# Mutating a minibinder against a beta-lactamase hydrolase-like protein

The target is a beta-lactamase hydrolase-like protein phosphatase-like domain-containing protein from Betaproteobacteria.

Target sequence: MKINKINEEISVSEQINVDDLKIIKDAGFNTIICNRPDNESADQTPQEIIKSAAESVGLNYSFIPIFPGQFTQQAVDEFNEIFLEKENGPIFAYCRTGTRSCTLWALANRDKMSGNEIVEQAKGAGYDLSQLFL

Starting binder: QEVKIEDLSPEDRKQFKKIFENGGSFVLFVGPIDDNTYFLLREGKLYKLTNPPKKLKKRLKKIIELLEQ

Backbone model:
Amino acid sequence: MKINKINEEISVSEQINVDDLKIIKDAGFNTIICNRPDNESADQTPQEIIKSAAESVGLNYSFIPIFPGQFTQQAVDEFNEIFLEKENGPIFAYCRTGTRSCTLWALANRDKMSGNEIVEQAKGAGYDLSQLFL
Amino acid sequence: QEVKIEDLSPEDRKQFKKIFENGGSFVLFVGPIDDNTYFLLREGKLYKLTNPPKKLKKRLKKIIELLEQ
Repeated sequence: MKINKINEEISVSEQINVDDLKIIKDAGFNTIICNRPDNESADQTPQEIIKSAAESVGLNYSFIPIFPGQFTQQAVDEFNEIFLEKENGPIFAYCRTGTRSCTLWALANRDKMSGNEIVEQAKGAGYDLSQLFL
Repeated sequence: QEVKIEDLSPEDRKQFKKIFENGGSFVLFVGPIDDNTYFLLREGKLYKLTNPPKKLKKRLKKIIELLEQ
């Protein structure tokens, strides 16, 4: 599992497994956000199993599923309730590849950061959002 | 070809609403309606693109592929 750091407040990743939660906790994260709907692939660990594992190591957990291509205002609002509360950070968010998690962060911050700043931070994490934000 | 939601024909509004069942608002939606027609909702602006130019169609397909990740 690779931790793709966007900034000091949030990192994103591809699909994780139960064994990854201890590593994430030990890396200093405080909250897991799952952005992946269940049953996208046969080998996907269900979100409830990840939730239980996260809680067992003392991580907060939130499920904010993002269906491909469909970013709702509700998802942005739920993300911001977590992201804007300092006690919840640093945040580790995942989906299939991390791309939807990174895009949700970008959408939530679009009024606070320029498109160039968003694209540069996403690029540093390994995600090219230039088609969306430039 | 920016189109405001309030300027859509009754048929297009019904089709747009059908895509957004559950009554939720989207901050970003990218997806085809059919092989030659796309809706793009971005930054509060709705675009309906019928038979888009080749370059724009290629960019839209890249965004759709990106957001399926």

All structures and binding effects here are computed predictions, not experimental findings.

## Phe26Tyr + Leu49Tyr + Glu68Ser

Each trial mutates the template, the best binder so far. In the starting binder, loop residue Phe26 lies against target Gln70 and Thr72, helical Glu68 touches target Pro68, and Leu49 makes no lasting contact. What is the likely effect of Phe26Tyr + Leu49Tyr + Glu68Ser?

A predicted gain in binding, so this becomes the template. Tyr26 and Ser68 keep the same partners, Tyr49 stays off the interface, and binder Arg42 and Arg59 lose some contacts. Nothing here explains the gain or singles out one mutation.

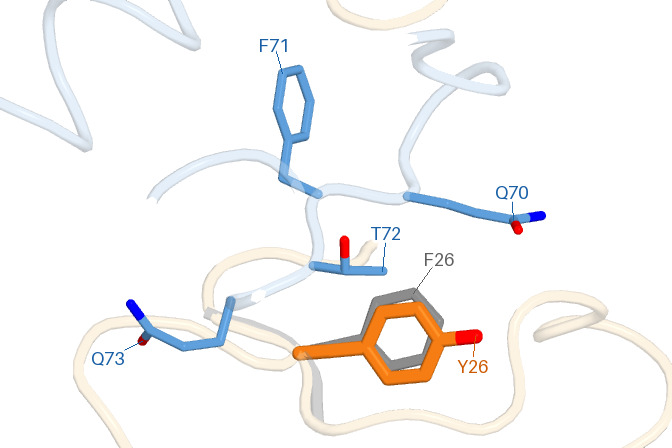
Phe26Tyr near target Gln70, Phe71, Thr72 and Gln73, with the old side chain gray, the new one orange and target residues blue. Only one of the repeated predictions is pictured each time, with dashes for its possible hydrogen bonds; the text counts only contacts that most of the models share.

## Leu67Gln

Leu67, in the binder's second helix, nestles against target Gly69, Phe71, Thr103 and Leu132, and forms a backbone hydrogen bond with Gly69. What affinity change is expected from Leu67Gln?

A large predicted decrease, with no reliable bound structure. A polar amide is probably costly to bury in this largely nonpolar pocket.

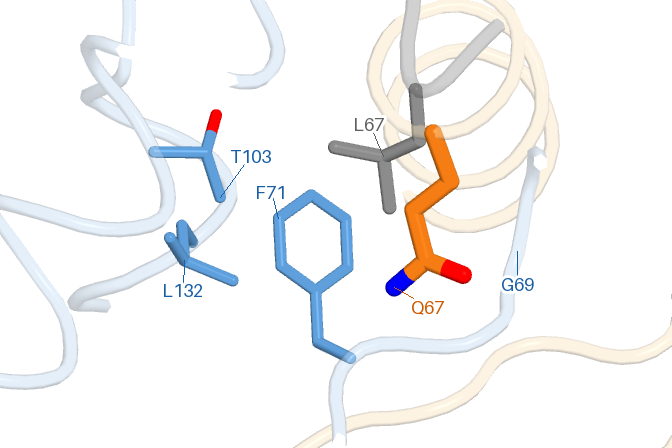
Leu67Gln with target Gly69, Phe71, Thr103 and Leu132.

## Arg42Val + Leu66Asn + Ser68Gln

Binder Arg42, on the second strand, hydrogen-bonds to the backbone of target Leu132. Leu66 and Ser68 touch target Thr99 and Pro68, respectively. Does Arg42Val + Leu66Asn + Ser68Gln sacrifice binding strength?

Yes, heavily, in the prediction, and the binder's placement becomes uncertain. Asn66 may weaken both the helix and its nonpolar contact, though any of the three could be responsible.

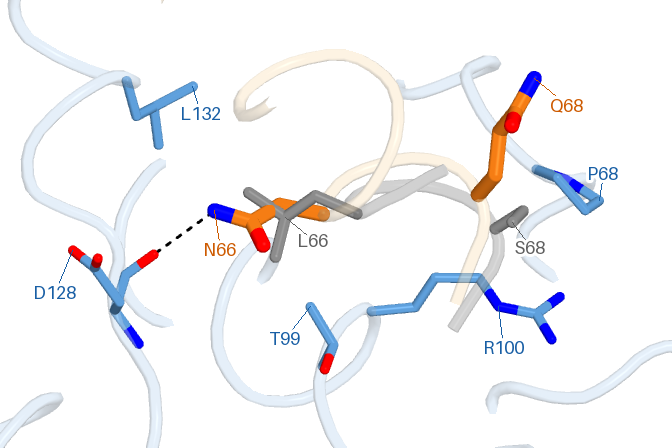
Ser68Gln and Leu66Asn near target Pro68, Thr99 and Arg100.

## Ile19Thr + Arg42Trp + Leu67Phe

Imagine the template with only Ile19Thr + Arg42Trp + Leu67Phe. Ile19, in the first helix, has no steady target partner, while Arg42 and Leu67 both reach target Leu132. How would affinity compare?

It is predicted to be far lower, and no dependable complex emerges. Phenylalanine may be the wrong shape for the pocket despite being hydrophobic, but its effect is not isolated.

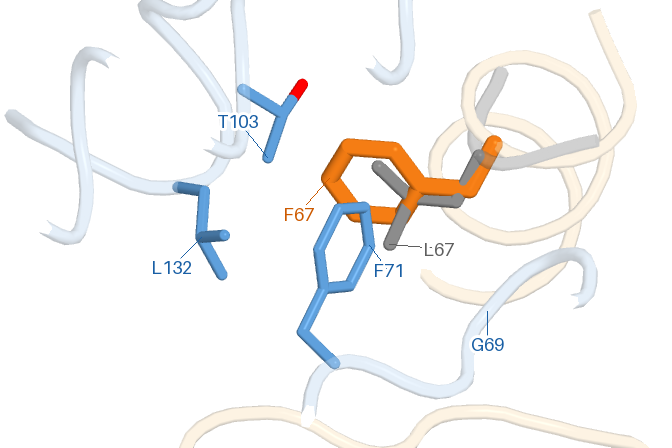
Leu67Phe with target Gly69, Phe71, Thr103 and Leu132.

## Val30Pro

Val30, on the binder's first strand, pairs its backbone with target Gly69. What is Val30Pro likely to do?

Binding is predicted to fall sharply, leaving the bound arrangement unclear. Proline lacks an amide hydrogen and restricts the backbone, so it probably disrupts the pairing.

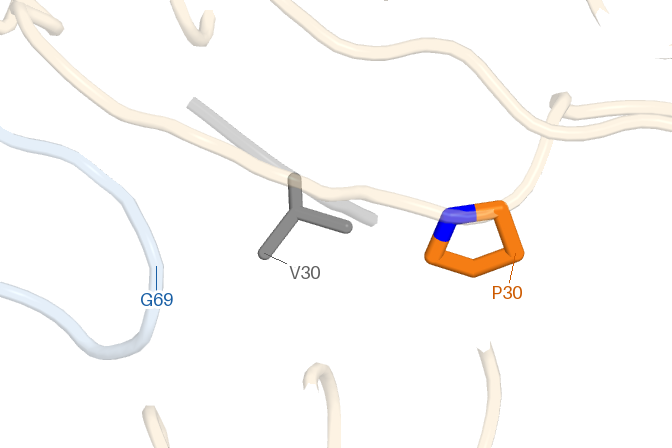
Val30Pro, overlaid on the template's pose, beside target Gly69.

## Asn22Thr + Phe29Thr + Val30Asn

Binder Phe29 rests on target Gln70, next to Val30's bond with target Gly69, while loop residue Asn22 has no regular partner. What affinity change should we expect from Asn22Thr + Phe29Thr + Val30Asn?

A steep computed decrease, without a credible docking position. Plausible contributors are the loss of the ring and asparagine's weak preference for strands.

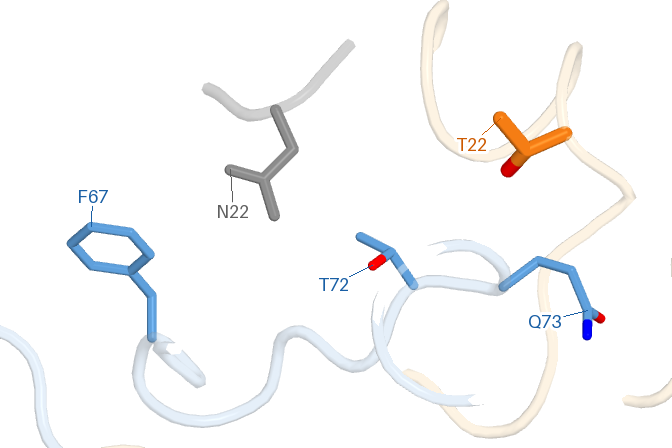
Asn22Thr, overlaid on the template's pose, with target Phe67, Thr72 and Gln73.

## Leu28Phe + Phe29Pro

Binder Leu28 pairs its backbone with target Phe71 and packs against Phe71, Leu107 and Leu132. Its neighbor Phe29 covers target Gln70. Does Leu28Phe + Phe29Pro cost binding strength?

Yes, a great deal is predicted to go, and the complex cannot be placed with confidence. The larger ring could crowd the hydrophobic patch, proline could distort the strand, or both.

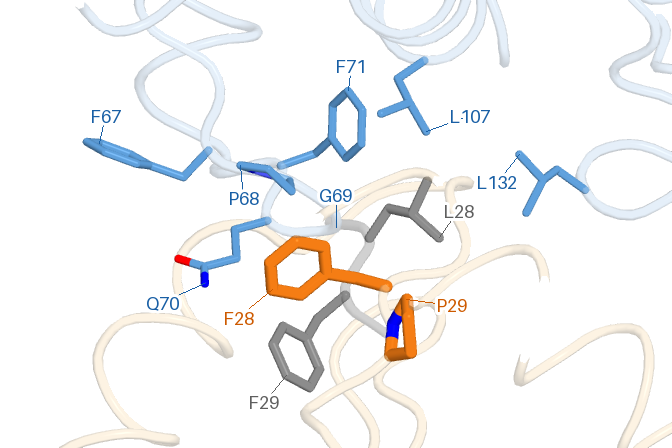
Leu28Phe and Phe29Pro, overlaid on the template's pose, near target Gln70, Phe71, Leu107 and Leu132.

## Arg42Met

Suppose the only change is Arg42Met, replacing the side chain that hydrogen-bonds to target Leu132's backbone. How would affinity compare?

It is predicted to be roughly unchanged, and the template stays. Methionine only grazes Leu132, which suggests that the hydrogen bond is dispensable.

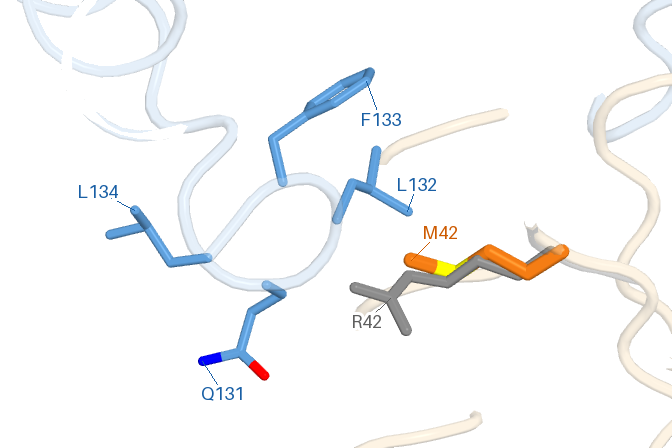
Arg42Met near target Gln131, Leu132, Phe133 and Leu134.

## Glu21Ile + Phe29Tyr + Ser68Leu

Binder Phe29 and Ser68 touch target Gln70 and Pro68, respectively, and loop residue Glu21 has no steady contact. What is the likely effect of Glu21Ile + Phe29Tyr + Ser68Leu?

A large predicted loss, with no trustworthy binding mode. Even the modest addition of a hydroxyl at 29 cannot be judged apart from the two polar-to-hydrophobic swaps.

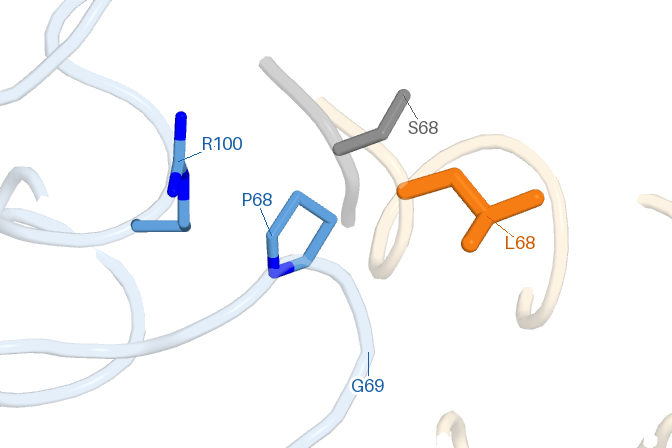
Ser68Leu near target Pro68, Gly69 and Arg100.

## Leu67His

Binder Leu67 occupies the pocket lined by target Phe71, Thr103 and Leu132. What is the expected affinity change for Leu67His?

A large predicted decrease, and the binder's position is unresolved. As with glutamine, a polar group seems a poor substitute for leucine's branched hydrocarbon.

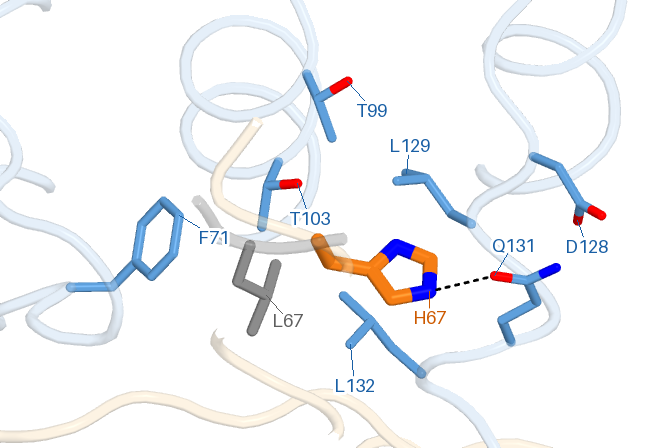
Leu67His among target residues including Phe71, Thr103 and Leu132.

## Phe20Leu + Leu28Ile

Binder Phe20, in the first helix, makes no lasting target contact, whereas Leu28 reaches target Phe71, Leu107 and Leu132. Does Phe20Leu + Leu28Ile give up binding strength?

Yes, predicted binding weakens. Ile28 keeps the backbone bond and touches Phe71 and Leu107, but no longer Leu132. Binder Val27 and Leu67 also lose packing against target Phe71 and Gly69, respectively. Branching nearer the backbone may shorten the reach of position 28, although Leu20 could also matter.

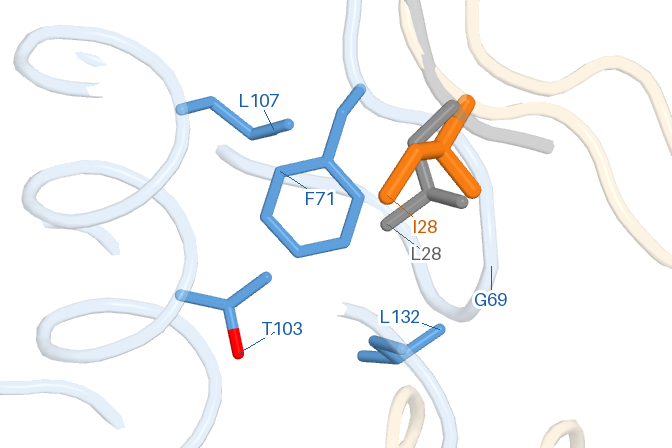
Leu28Ile with target Gly69, Phe71, Thr103, Leu107 and Leu132.

## Gln69His

Picture the template with just Gln69His. The binder's terminal Gln69 hydrogen-bonds to target Arg96 and Thr97 and leans on Thr97 and Thr99. How would affinity compare?

It is predicted to be lower. Histidine still bonds to Arg96 and Thr97 and now packs on Arg96, while binder Ile63 picks up target Gln131. However, the backbone pairing with Arg96 and the Thr99 contact disappear, so flexible glutamine may fit this loop better.

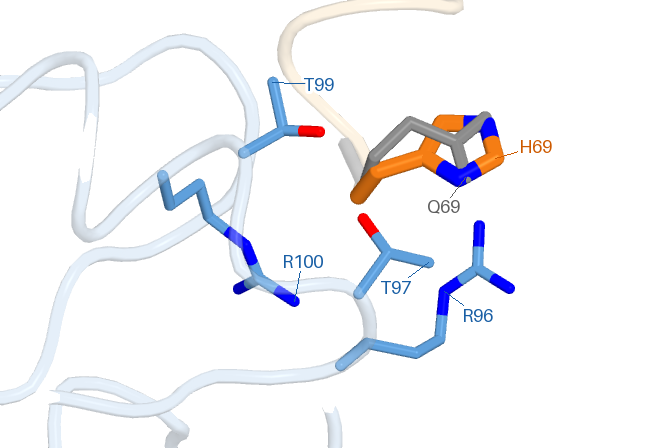
Gln69His with target Arg96, Thr97, Thr99 and Arg100.

## Val30Ile + Glu43Met + Gln69Val

Binder Val30 pairs with target Gly69, loop residue Glu43 forms a salt bridge with target Arg110, and Gln69 bonds to target Arg96 and Thr97. What is Val30Ile + Glu43Met + Gln69Val likely to do?

Predicted binding drops greatly, with no convincing complex. Met43 and Val69 both remove polar side chains, which may matter, but the three effects cannot be separated.

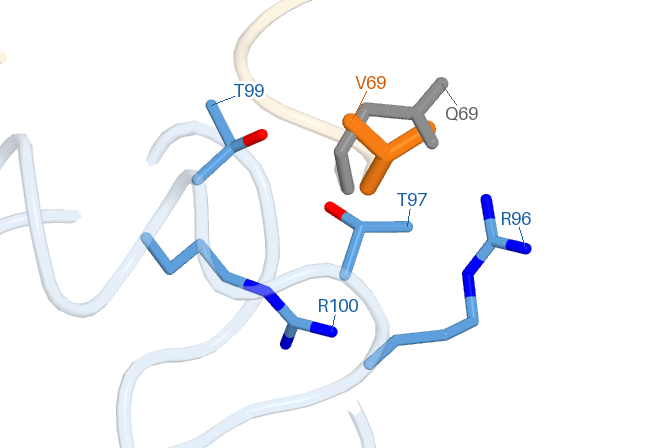
Gln69Val with target Arg96, Thr97, Thr99 and Arg100.

## Lys48Val

Lys48 sits on the binder's third strand without steady target contact. What affinity change is expected from Lys48Val?

A predicted increase, making this the template. Val48 also stays clear of the target. Elsewhere, binder Val27 trades packing on target Phe71 for Val76, Glu43 packs against target Arg110, and Arg59 regains its bond to target Gln131's backbone. Valine favors strands, so it may help indirectly by steadying the sheet.

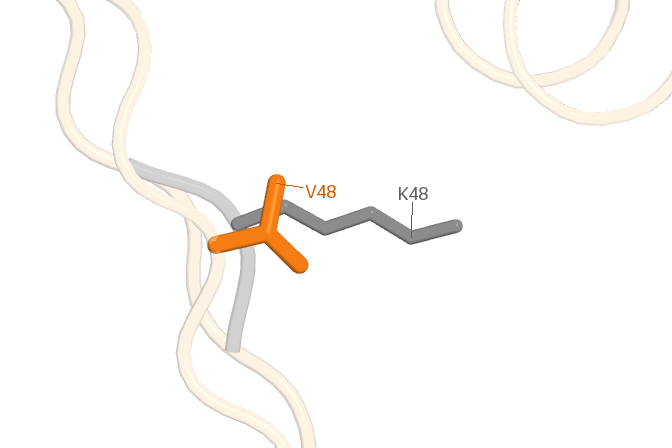
Lys48Val, with no target residue close enough to draw.

## Pro32Glu + Asp34Ser

Pro32 and Asp34 lie farther along the binder's first strand, neither with a stable target partner. Does Pro32Glu + Asp34Ser sacrifice binding strength?

No, predicted strength improves, and both mutations join the template. Neither new residue engages the target, and binder Glu43 even loses its salt bridge and packing with target Arg110. The contacts do not explain the gain, though removing proline might relax the strand.

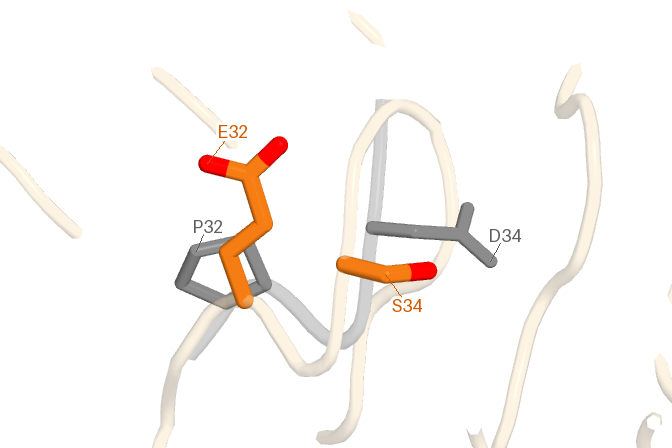
Pro32Glu and Asp34Ser, with no target residue close enough to draw.

## Arg42Thr + Leu66Tyr + Leu67Tyr

Imagine adding only Arg42Thr + Leu66Tyr + Leu67Tyr. Binder Arg42 bonds to target Leu132, Leu66 touches target Thr99, and Leu67 fills its pocket. How would affinity compare?

It is predicted to be much lower. Thr42 merely brushes Leu132. Tyr66 adds packing and a hydrogen bond with target Asp128, and binder Glu43 recovers its salt bridge, but Tyr67 loses target Phe71 and binder Gln69 loses a bond to target Arg96. A poorer pocket fit would agree with the other trials at 67, though this one cannot establish it.

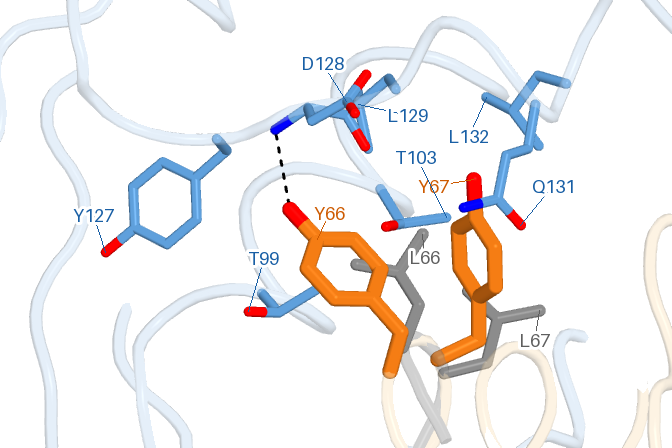
Leu67Tyr and Leu66Tyr near target Thr99, Thr103, Asp128 and Leu132.

## Ser25Asn

Binder loop residue Ser25 forms a backbone hydrogen bond with target Gln73. What is the likely effect of Ser25Asn?

No real change in predicted binding, so the template stands. Asparagine keeps the bond, presumably because it needs only main-chain atoms.

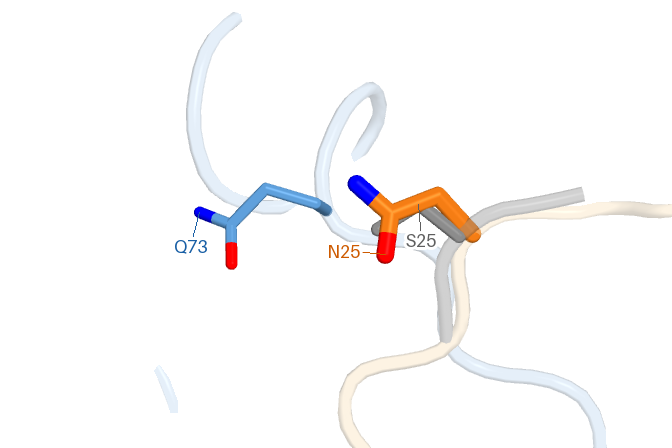
Ser25Asn beside target Gln73.

## Tyr26Arg + Phe29Met

Binder Tyr26 lies on target Thr72, and Phe29 on target Gln70. What affinity change is expected from Tyr26Arg + Phe29Met?

A large predicted decrease. Both replacements keep their partners, binder Leu66 gains target Leu132, and Glu43's salt bridge returns, so the contacts give no clear explanation. Rigid rings may cover this surface better than flexible chains.

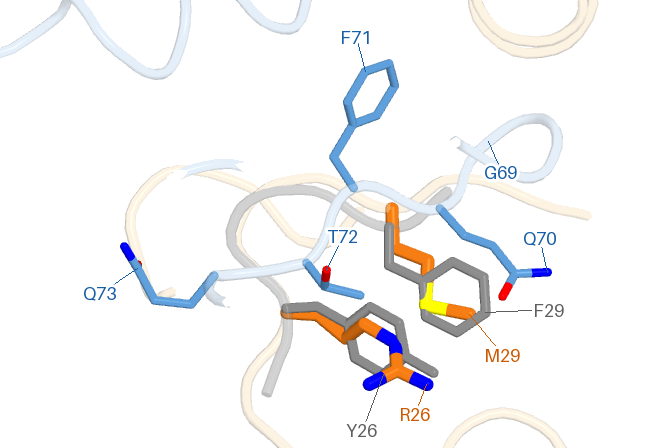
Tyr26Arg and Phe29Met along target Gly69 through Gln73.

## Gly24Lys

Gly24, in the loop before the binder's first strand, has no lasting target contact. Does Gly24Lys cost binding strength?

No, predicted binding improves, and the mutation is kept. Lys24 lies against target Thr72, probably supplying packing that glycine cannot offer.

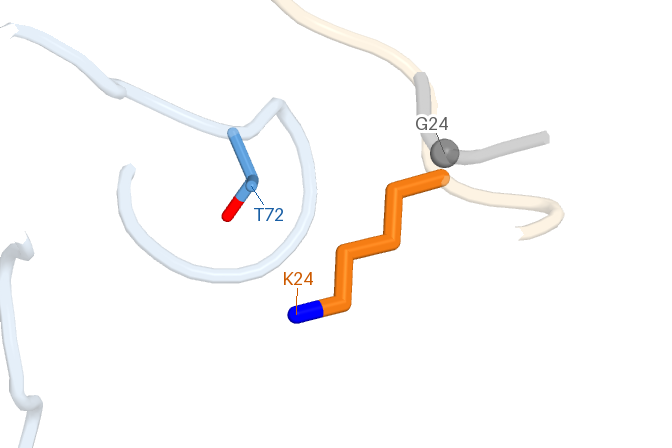
Gly24Lys beside target Thr72.

## What this target wants

The best design carries Gly24Lys + Phe26Tyr + Pro32Glu + Asp34Ser + Lys48Val + Leu49Tyr + Glu68Ser. It is predicted to bind far better than the start, with a confidently modelled interface.

Final binder: QEVKIEDLSPEDRKQFKKIFENGKSYVLFVGEISDNTYFLLREGKLYVYTNPPKKLKKRLKKIIELLSQ

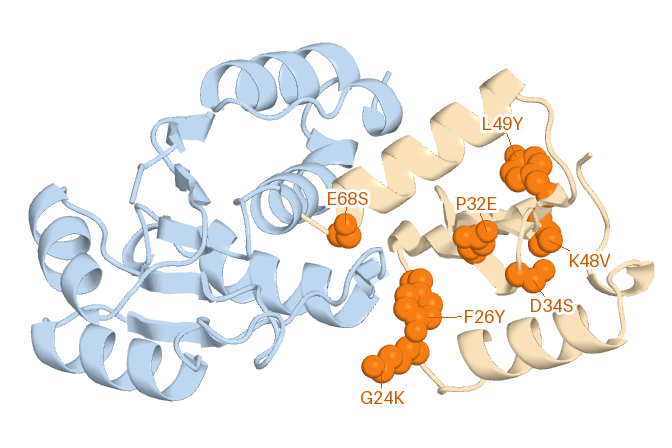
The final complex, with the target pale blue, the binder pale orange and side chains that differ from the start as orange spheres.

The predictions favor a binder that pairs its backbone along the target's exposed strand: Ser25 with target Gln73, Val27 and Leu28 with target Phe71, and Val30 with target Gly69. Avoid proline in this stretch.

They also favor leucine at binder positions 28 and 67, covering the target's hydrophobic patch around Phe71, Thr103, Leu107 and Leu132. The evidence is firmest at 67, where glutamine and histidine each cause a large predicted loss. Aromatic replacements at either position fare poorly too, but appear only in combinations.

Around that patch, the favored binder has Lys24 against target Thr72, rings at 26 and 29, and a terminal glutamine bonding to target Arg96 and Thr97. Binder Arg59, Ile63 and Leu66 add contacts with target Gln131, Leu132 and Thr99, though none is tested alone.

Asparagine is tolerated at 25 and methionine at 42, and the salt bridge to target Arg110 appears optional. Finally, the predicted gains from Lys48Val and Pro32Glu + Asp34Ser suggest that the strands supporting the interface deserve attention even where they do not touch the target.